Engineer: The site on this actinomycete DUF3052 domain-containing protein sets acidic side chains beside exposed hydrophobic ones. How does a helical minibinder satisfy both?

Target: MGLAKDDLVLEVGRDNDCDSTLRDQIMAITGTTFLEGSTSEVVDAVIIWWRDGDGDLVDELMDGLTYLSETGPIWVLTPKAGRAGHVEPSDIQDAAPIAGLSVTSTIALAKDWTATRLVARKAGKR

Starting binder: SNYEKEKLLKRLKNIKRIFYEFAYYLIQYEEAGDKKMERIVIRILHRLYERFQTLVREYRSLGDSPELRREVLKLDKVYKYHLGIQ

Co-folded model of the target and the binder:
């Protein structure tokens, strides 16, 4: 996931269905605990646990962008096919450009979750 | 504290940058006649404006600044122009 020690990570959409092993692995890499949507911090990455029925993905991406440093990624974690709350890959692919983001990778990062990496379309531009 | 003001200012700058980017997209969609994307981008601008105003209020509770006042006035002008709000 390209995370480093001391990175600040905003977590959105945490619930009982989240993968606790993945969360622990991320915190072990960064040495920091997850921040929540009440934080005043600018973060290095945003992680969104997203299920079908959670609302409007464009809106959640835009909220995440308001916390994010200029070049950091948003990771959208969605249930895999066959799981409750499964999200079609095309839904993420359609939402990303509307929010000014590009999909750069999709990986099976955890047992029940697929991770999709989004970055600003003009990353590296002012 | 000055540390808290610096953090809020960075967030305000991020929101301002994103807001102007989407205001530019709105102009392009208006010129293209893409009414669906116009409505979507207007909703995004409303959401960005609300977030910006919330952070401005928080920043002002820590002390005011002429720089912030200028940036708020600029953003308000762009918002009212595109959304027809006085």
């Amino acid at each position: 996931m390209g995370l480093a020690k001391d990175d600040l990570v905003l977590e959105v959409g945490r619930d009982n269905d989240c993968d606790s092993t993945l969360r622990d692995q991320i915190m072990a890499i960064t040495g920091t605990t997850f921040l929540e949507g009440s934080t005043s911090e600018v973060v290095d990455a945003v992680i969104i646990w997203w299920r079908d029925g959670d609302g409007d993905l464009v809106d959640e991406l835009m909220d995440g962008l308001t916390y994010l440093s200029e070049t950091g990624p948003i990771w959208v974690l969605t249930p895999k096919a066959g799981r409750a709350g499964h999200v079609e890959p095309s839904d993420i692919q359609d939402a990303a450009p509307i929010a000014g983001l590009s999909v750069t990778s999709t990986i099976a990062l955890a047992k029940d979750w697929t991770a999709t990496r989004l970055v600003a379309r003009k990353a590296g531009k002012r | 504290s000055n540390y808290e003001k610096e953090k809020l200012l960075k967030r305000l700058k991020n929101i301002k940058r994103i807001f102007y980017e989407f205001a530019y997209y709105l102009i392009q969609y208006e010129e293209a006649g893409d009414k669906k994307m116009e409505r979507i981008v207007i909703r995004i601008l409303h959401r960005l404006y609300e977030r910006f105003q919330t952070l401005v209020r928080e920043y002002r509770s820590l002390g005011d600044s002429p720089e912030l006042r200028r940036e708020v006035l600029k953003l308000d002008k762009v918002y009212k122009y595109h959304l027809g709000i006085q």

Analyst: At the start, binder helix 1 runs past the target's Glu41, Thr66 and Leu65, while helix 2 faces its Met62 and aspartates 56, 59 and 63. All structures and binding effects here are a model's predictions, not measurements.

Engineer: What does E4L+L48Y do, with one mutation in each helix?

Analyst: It ranks far lower. Binder Glu4 hydrogen-bonds to target Ser40, and Leu48 packs against target Met62, but the variant has no reliable pose. Leucine cannot make that bond and tyrosine may crowd the methionine; either could be responsible.

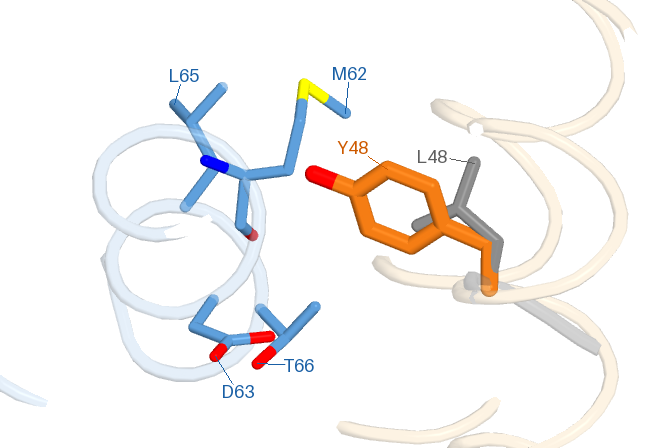
L48Y laid onto the earlier pose near target Met62 and Thr66, with the old side chain gray, the new orange and target residues blue. Here and below, any dashes link polar atoms that lie close in one sampled model; the discussion ignores those that don't recur across predictions.

Engineer: And K7A+I18M, both in helix 1?

Analyst: A much weaker binder is expected, again without a trustworthy pose. Alanine cannot keep Lys7's salt bridge to target Glu41, and flexible methionine replaces the branched Ile18 resting on target Leu65. Their effects cannot be separated.

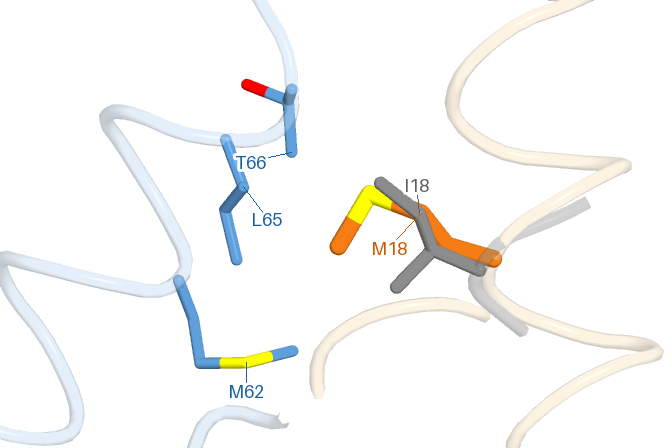
I18M near target Met62, Leu65 and Thr66.

Engineer: What about Y25F+R51K?

Analyst: This ranks higher and becomes the incumbent. In helix 2, Arg51's hydrogen bond to target Tyr67 gives way to a Lys51 salt bridge with target Asp63, while packing on Thr66 persists. In helix 1, Tyr25 only grazes target Arg121, and Phe25 makes no lasting contact. The new charge pair may help, but neither mutation is tested alone.

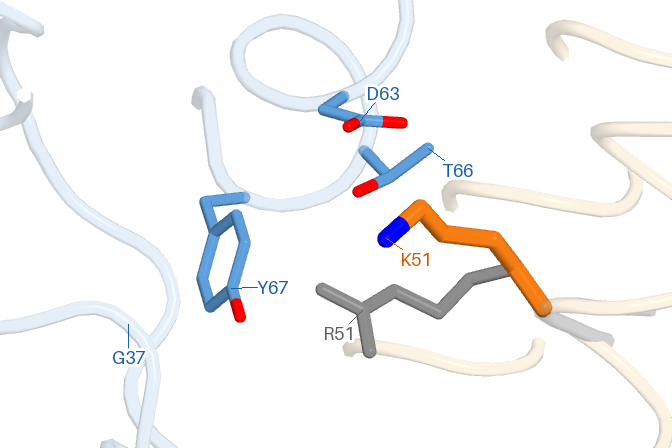
R51K beside target Asp63, Thr66 and Tyr67.

Engineer: How does Q28E fare on that background?

Analyst: Its rank is essentially unchanged, so the incumbent stays. Neither glutamine nor glutamate at this helix 1 position holds a target contact.

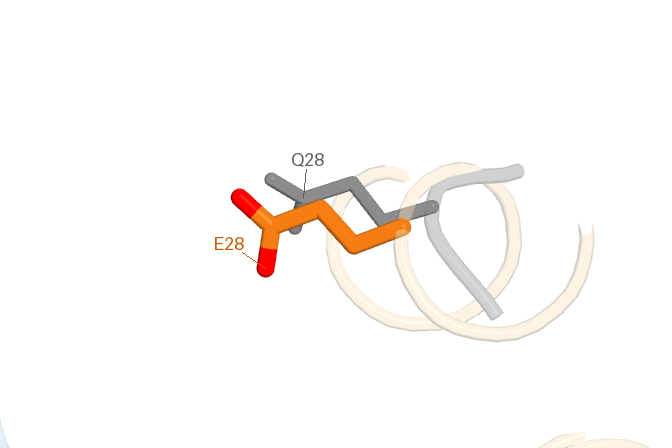
Q28E, with no target residue close enough to draw.

Engineer: What happens with R47K in helix 2?

Analyst: The modelled interaction gets weaker. Binder Arg47 bridges both Asp59 and Asp63 on the target, whereas lysine keeps only Asp59. Arginine's broad guanidinium group seems better able to span two carboxylates.

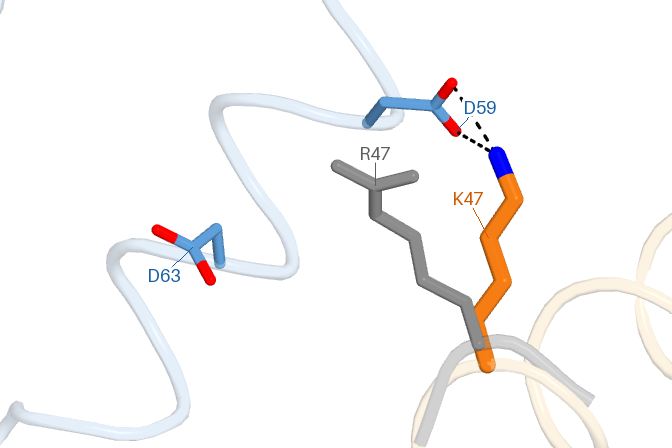
R47K with target Asp59 and Asp63.

Engineer: And R43Y, one turn away?

Analyst: That is expected to reduce affinity. Arg43's salt bridges to target Asp56 and Asp59 become a single tyrosine hydrogen bond to Asp59. Helix 1 gains some contacts and loses others, which apparently fails to offset the missing charge.

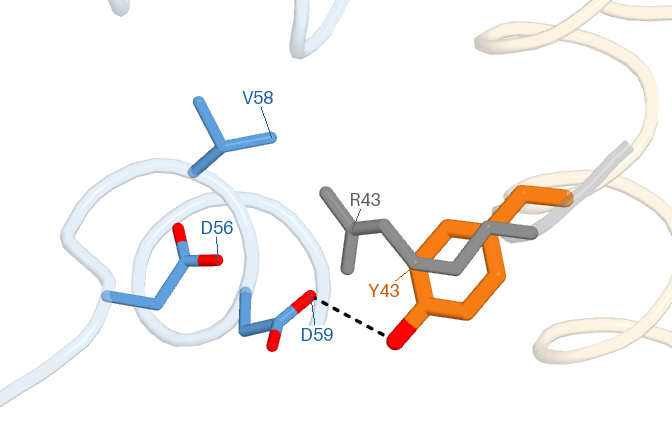
R43Y near target Asp56, Val58 and Asp59.

Engineer: What does the next step, M37I+R43H, give?

Analyst: It ranks far below the incumbent. In helix 2, Ile37 packs on target Ile98, which Met37 only brushed, but the short, mostly neutral His43 scarcely reaches target Asp59. The lost salt bridges are a plausible cause, though the pair leaves that open.

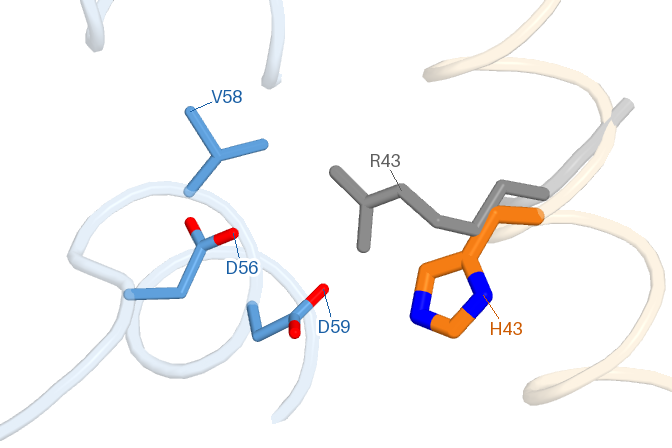
R43H near target Asp56, Val58 and Asp59.

Engineer: How about R43K?

Analyst: It is expected to be a much weaker binder. Despite its positive charge, Lys43 makes no sustained target contact, and helix 1 loses some packing too. Charge alone seems insufficient here; arginine's reach and hydrogen-bonding geometry probably matter.

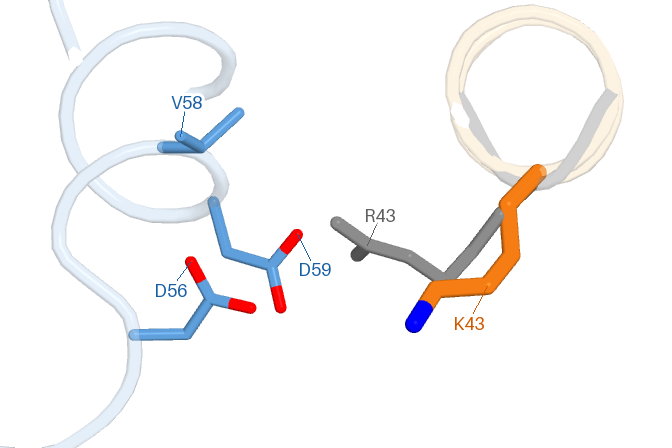
R43K near target Asp56, Val58 and Asp59.

Engineer: And E4T+R43Q?

Analyst: The modelled interaction weakens sharply. Neither Thr4 nor Gln43 engages the target, so the hydrogen bond to its Ser40 goes along with both of Arg43's salt bridges. Binder Arg47 also lets go of target Asp63. This fits a need for Arg43, although Thr4 may contribute.

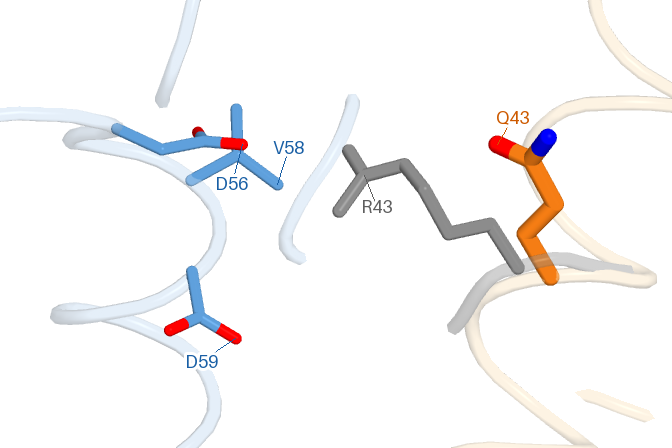
R43Q near target Asp56, Val58 and Asp59.

Engineer: What does L48M do alone?

Analyst: A large drop in affinity is predicted. Met48 keeps leucine's contact with target Met62 and adds Thr66, but binder Arg47 loses its bridge to target Asp59. Leucine's compact shape may seat helix 2 better, though the contacts hardly explain so large a fall.

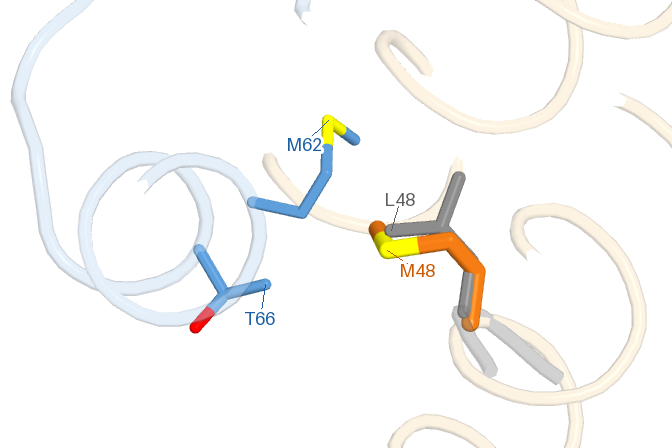
L48M against target Met62 and Thr66.

Engineer: What about I40R, also in helix 2?

Analyst: It ranks much lower. Ile40 lightly touches target Ile98, while Arg40 forms a salt bridge with target Asp56 and packs on Val58. However, binder Glu4, Lys7 and Leu8 all lose contacts with target Ser40. Perhaps the new bridge shifts the binder at the expense of helix 1.

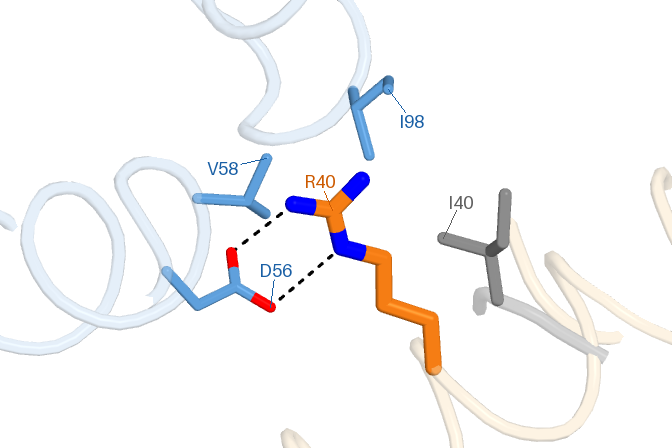
I40R among target Asp56, Val58 and Ile98.

Engineer: And N14V+Q28E, both in helix 1?

Analyst: The pair is expected to enhance affinity, and both mutations carry forward. Asn14 hydrogen-bonds to the target backbone at Leu65, Thr66 and Leu68; Val14 instead packs on target Val42 and Thr66. Glu28 still has no steady partner and changed little alone, so valine probably deserves the credit. Burying a small hydrophobic group may pay better than hydrogen bonds that compete with water.

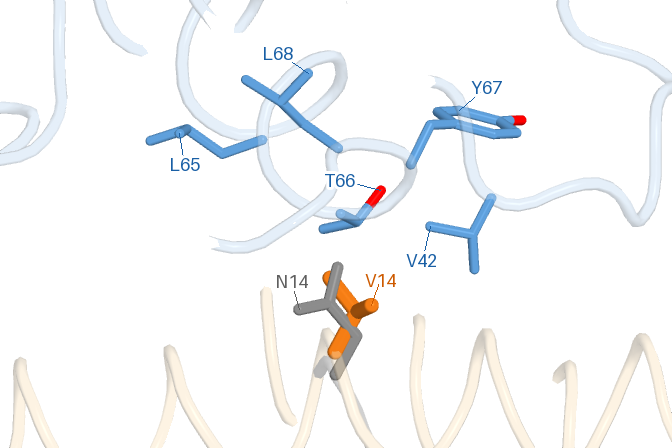
N14V among target Val42, Leu65, Thr66 and Leu68.

Engineer: How does I18F+F25Y compare with that incumbent?

Analyst: It ranks far lower, and its pose is uncertain. In the incumbent, Ile18 sits on target Leu65 and Phe25 now meets target Ala123. A ring at 18 may be too bulky, but the restored hydroxyl at 25 could also interfere.

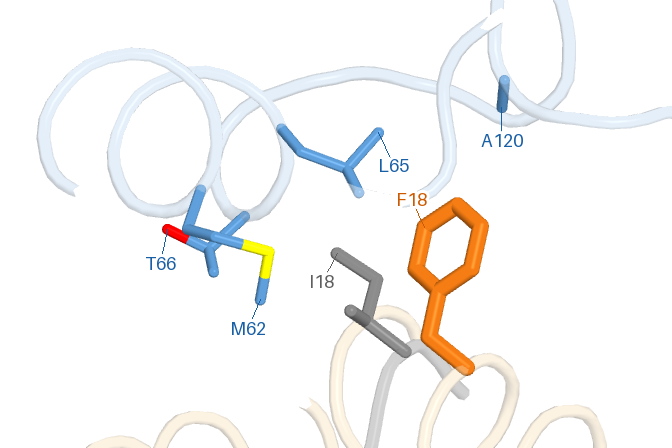
I18F near target Met62, Leu65 and Thr66.

Engineer: What comes of K74Q, in helix 3?

Analyst: The modelled interaction gets stronger, making this the incumbent. Neither residue has a stable target contact, and binder Lys7 even loses a hydrogen bond to target Ser40. The contacts do not explain the gain.

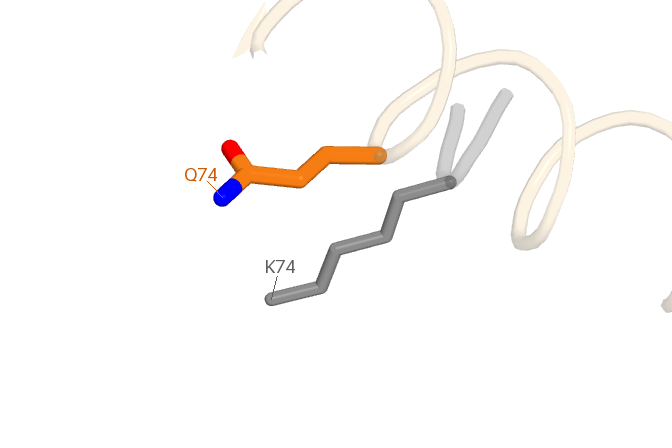
K74Q, with no target residue close enough to draw.

Engineer: And I44F+R47K, in helix 2?

Analyst: A weaker binder is expected. Phe44 packs on target Met62 as isoleucine did, but binder Leu48 loses its contact there. Lys47 again keeps target Asp59 and gives up Asp63. R47K alone ranked lower earlier, so phenylalanine's own effect is unclear.

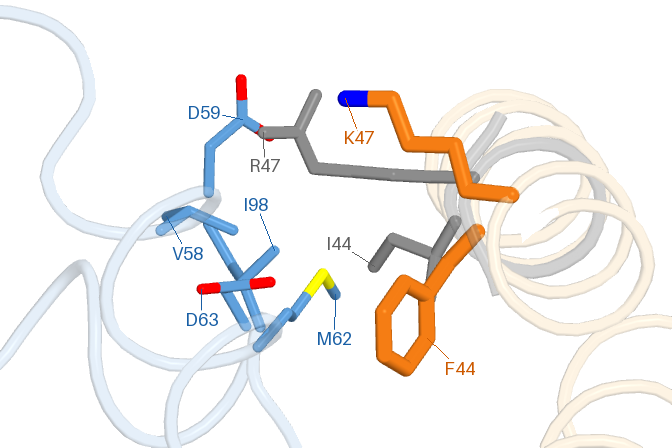
R47K and I44F near target Asp59, Met62 and Asp63.

Engineer: What does Y20R+T54G change?

Analyst: Predicted affinity stays about level, and neither mutation is kept. Position 20 in helix 1 and position 54 in helix 2 lack consistent target contacts both before and after.

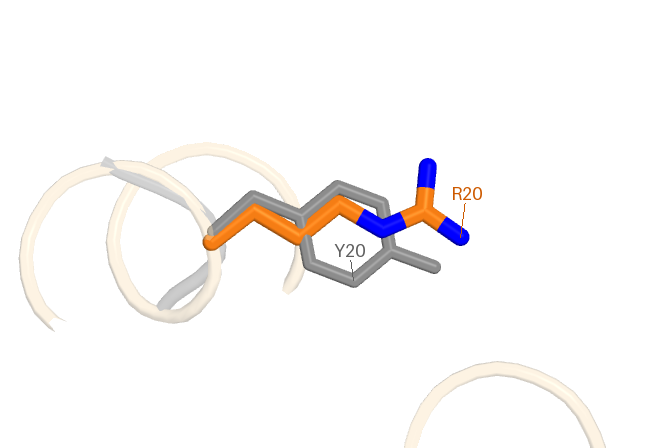
Y20R, with no target residue close enough to draw.

Engineer: And Q86N, at the binder's C-terminus?

Analyst: It ranks about the same, leaving the incumbent in place. Neither amide side chain at this loop position settles against the target.

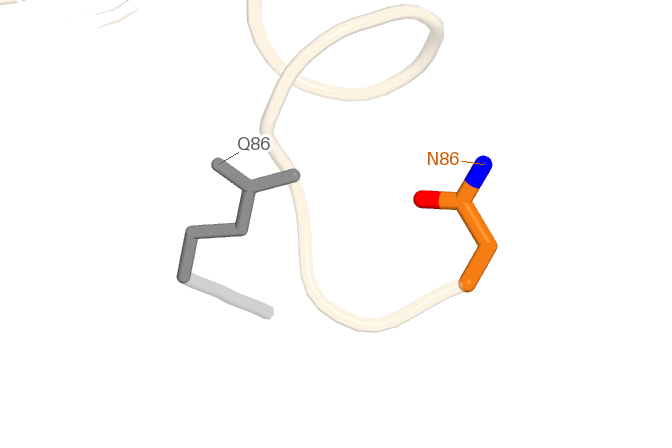
Q86N, with the old binder laid onto the new pose and no target residue close enough to draw.

Engineer: Which design comes out best overall?

Analyst: The one carrying N14V+Y25F+Q28E+R51K+K74Q. It ranks far higher than the start, and its interface is confidently predicted.

Final binder: SNYEKEKLLKRLKVIKRIFYEFAYFLIEYEEAGDKKMERIVIRILHRLYEKFQTLVREYRSLGDSPELRREVLQLDKVYKYHLGIQ

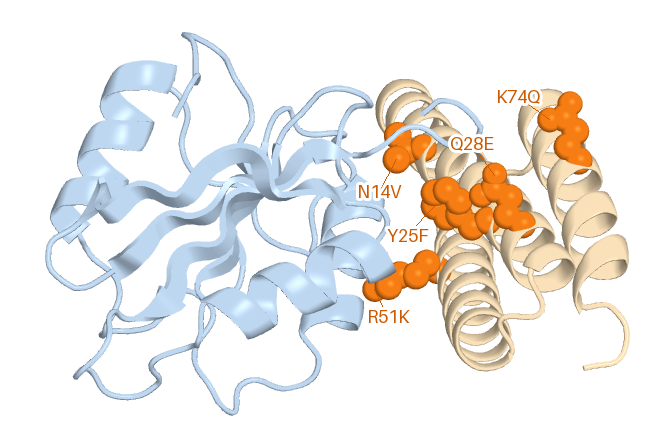
The final complex, with the target pale blue, the binder pale orange and side chains that differ from the start as orange spheres.

Engineer: So what does this target want from a binder?

Analyst: The predictions favor positive side chains on helix 2, matched to the target's aspartates: Arg43 at Asp59, Arg47 across Asp59 and Asp63, and probably Lys51 at Asp63. Beside these, they favor aliphatic packing, with binder Ile44 and Leu48 on target Met62, Val14 on Val42 and Thr66, and Ile18 on Leu65. Binder Phe22 adds an aromatic contact with target Met62 and Ala99.

Near the start of helix 1, binder Glu4 hydrogen-bonds to target Ser40, Lys7 pairs with Glu41, and Arg11 bonds to the backbone of Thr39 and Thr66, though none is varied alone.

The predictions argue against replacing Arg43 or Arg47, even with lysine, and against methionine at 48 or arginine at 40. Larger rings at 18, 44 and 48 also look risky, although each appears only alongside another mutation. An added contact is of little use if it disturbs those already in place.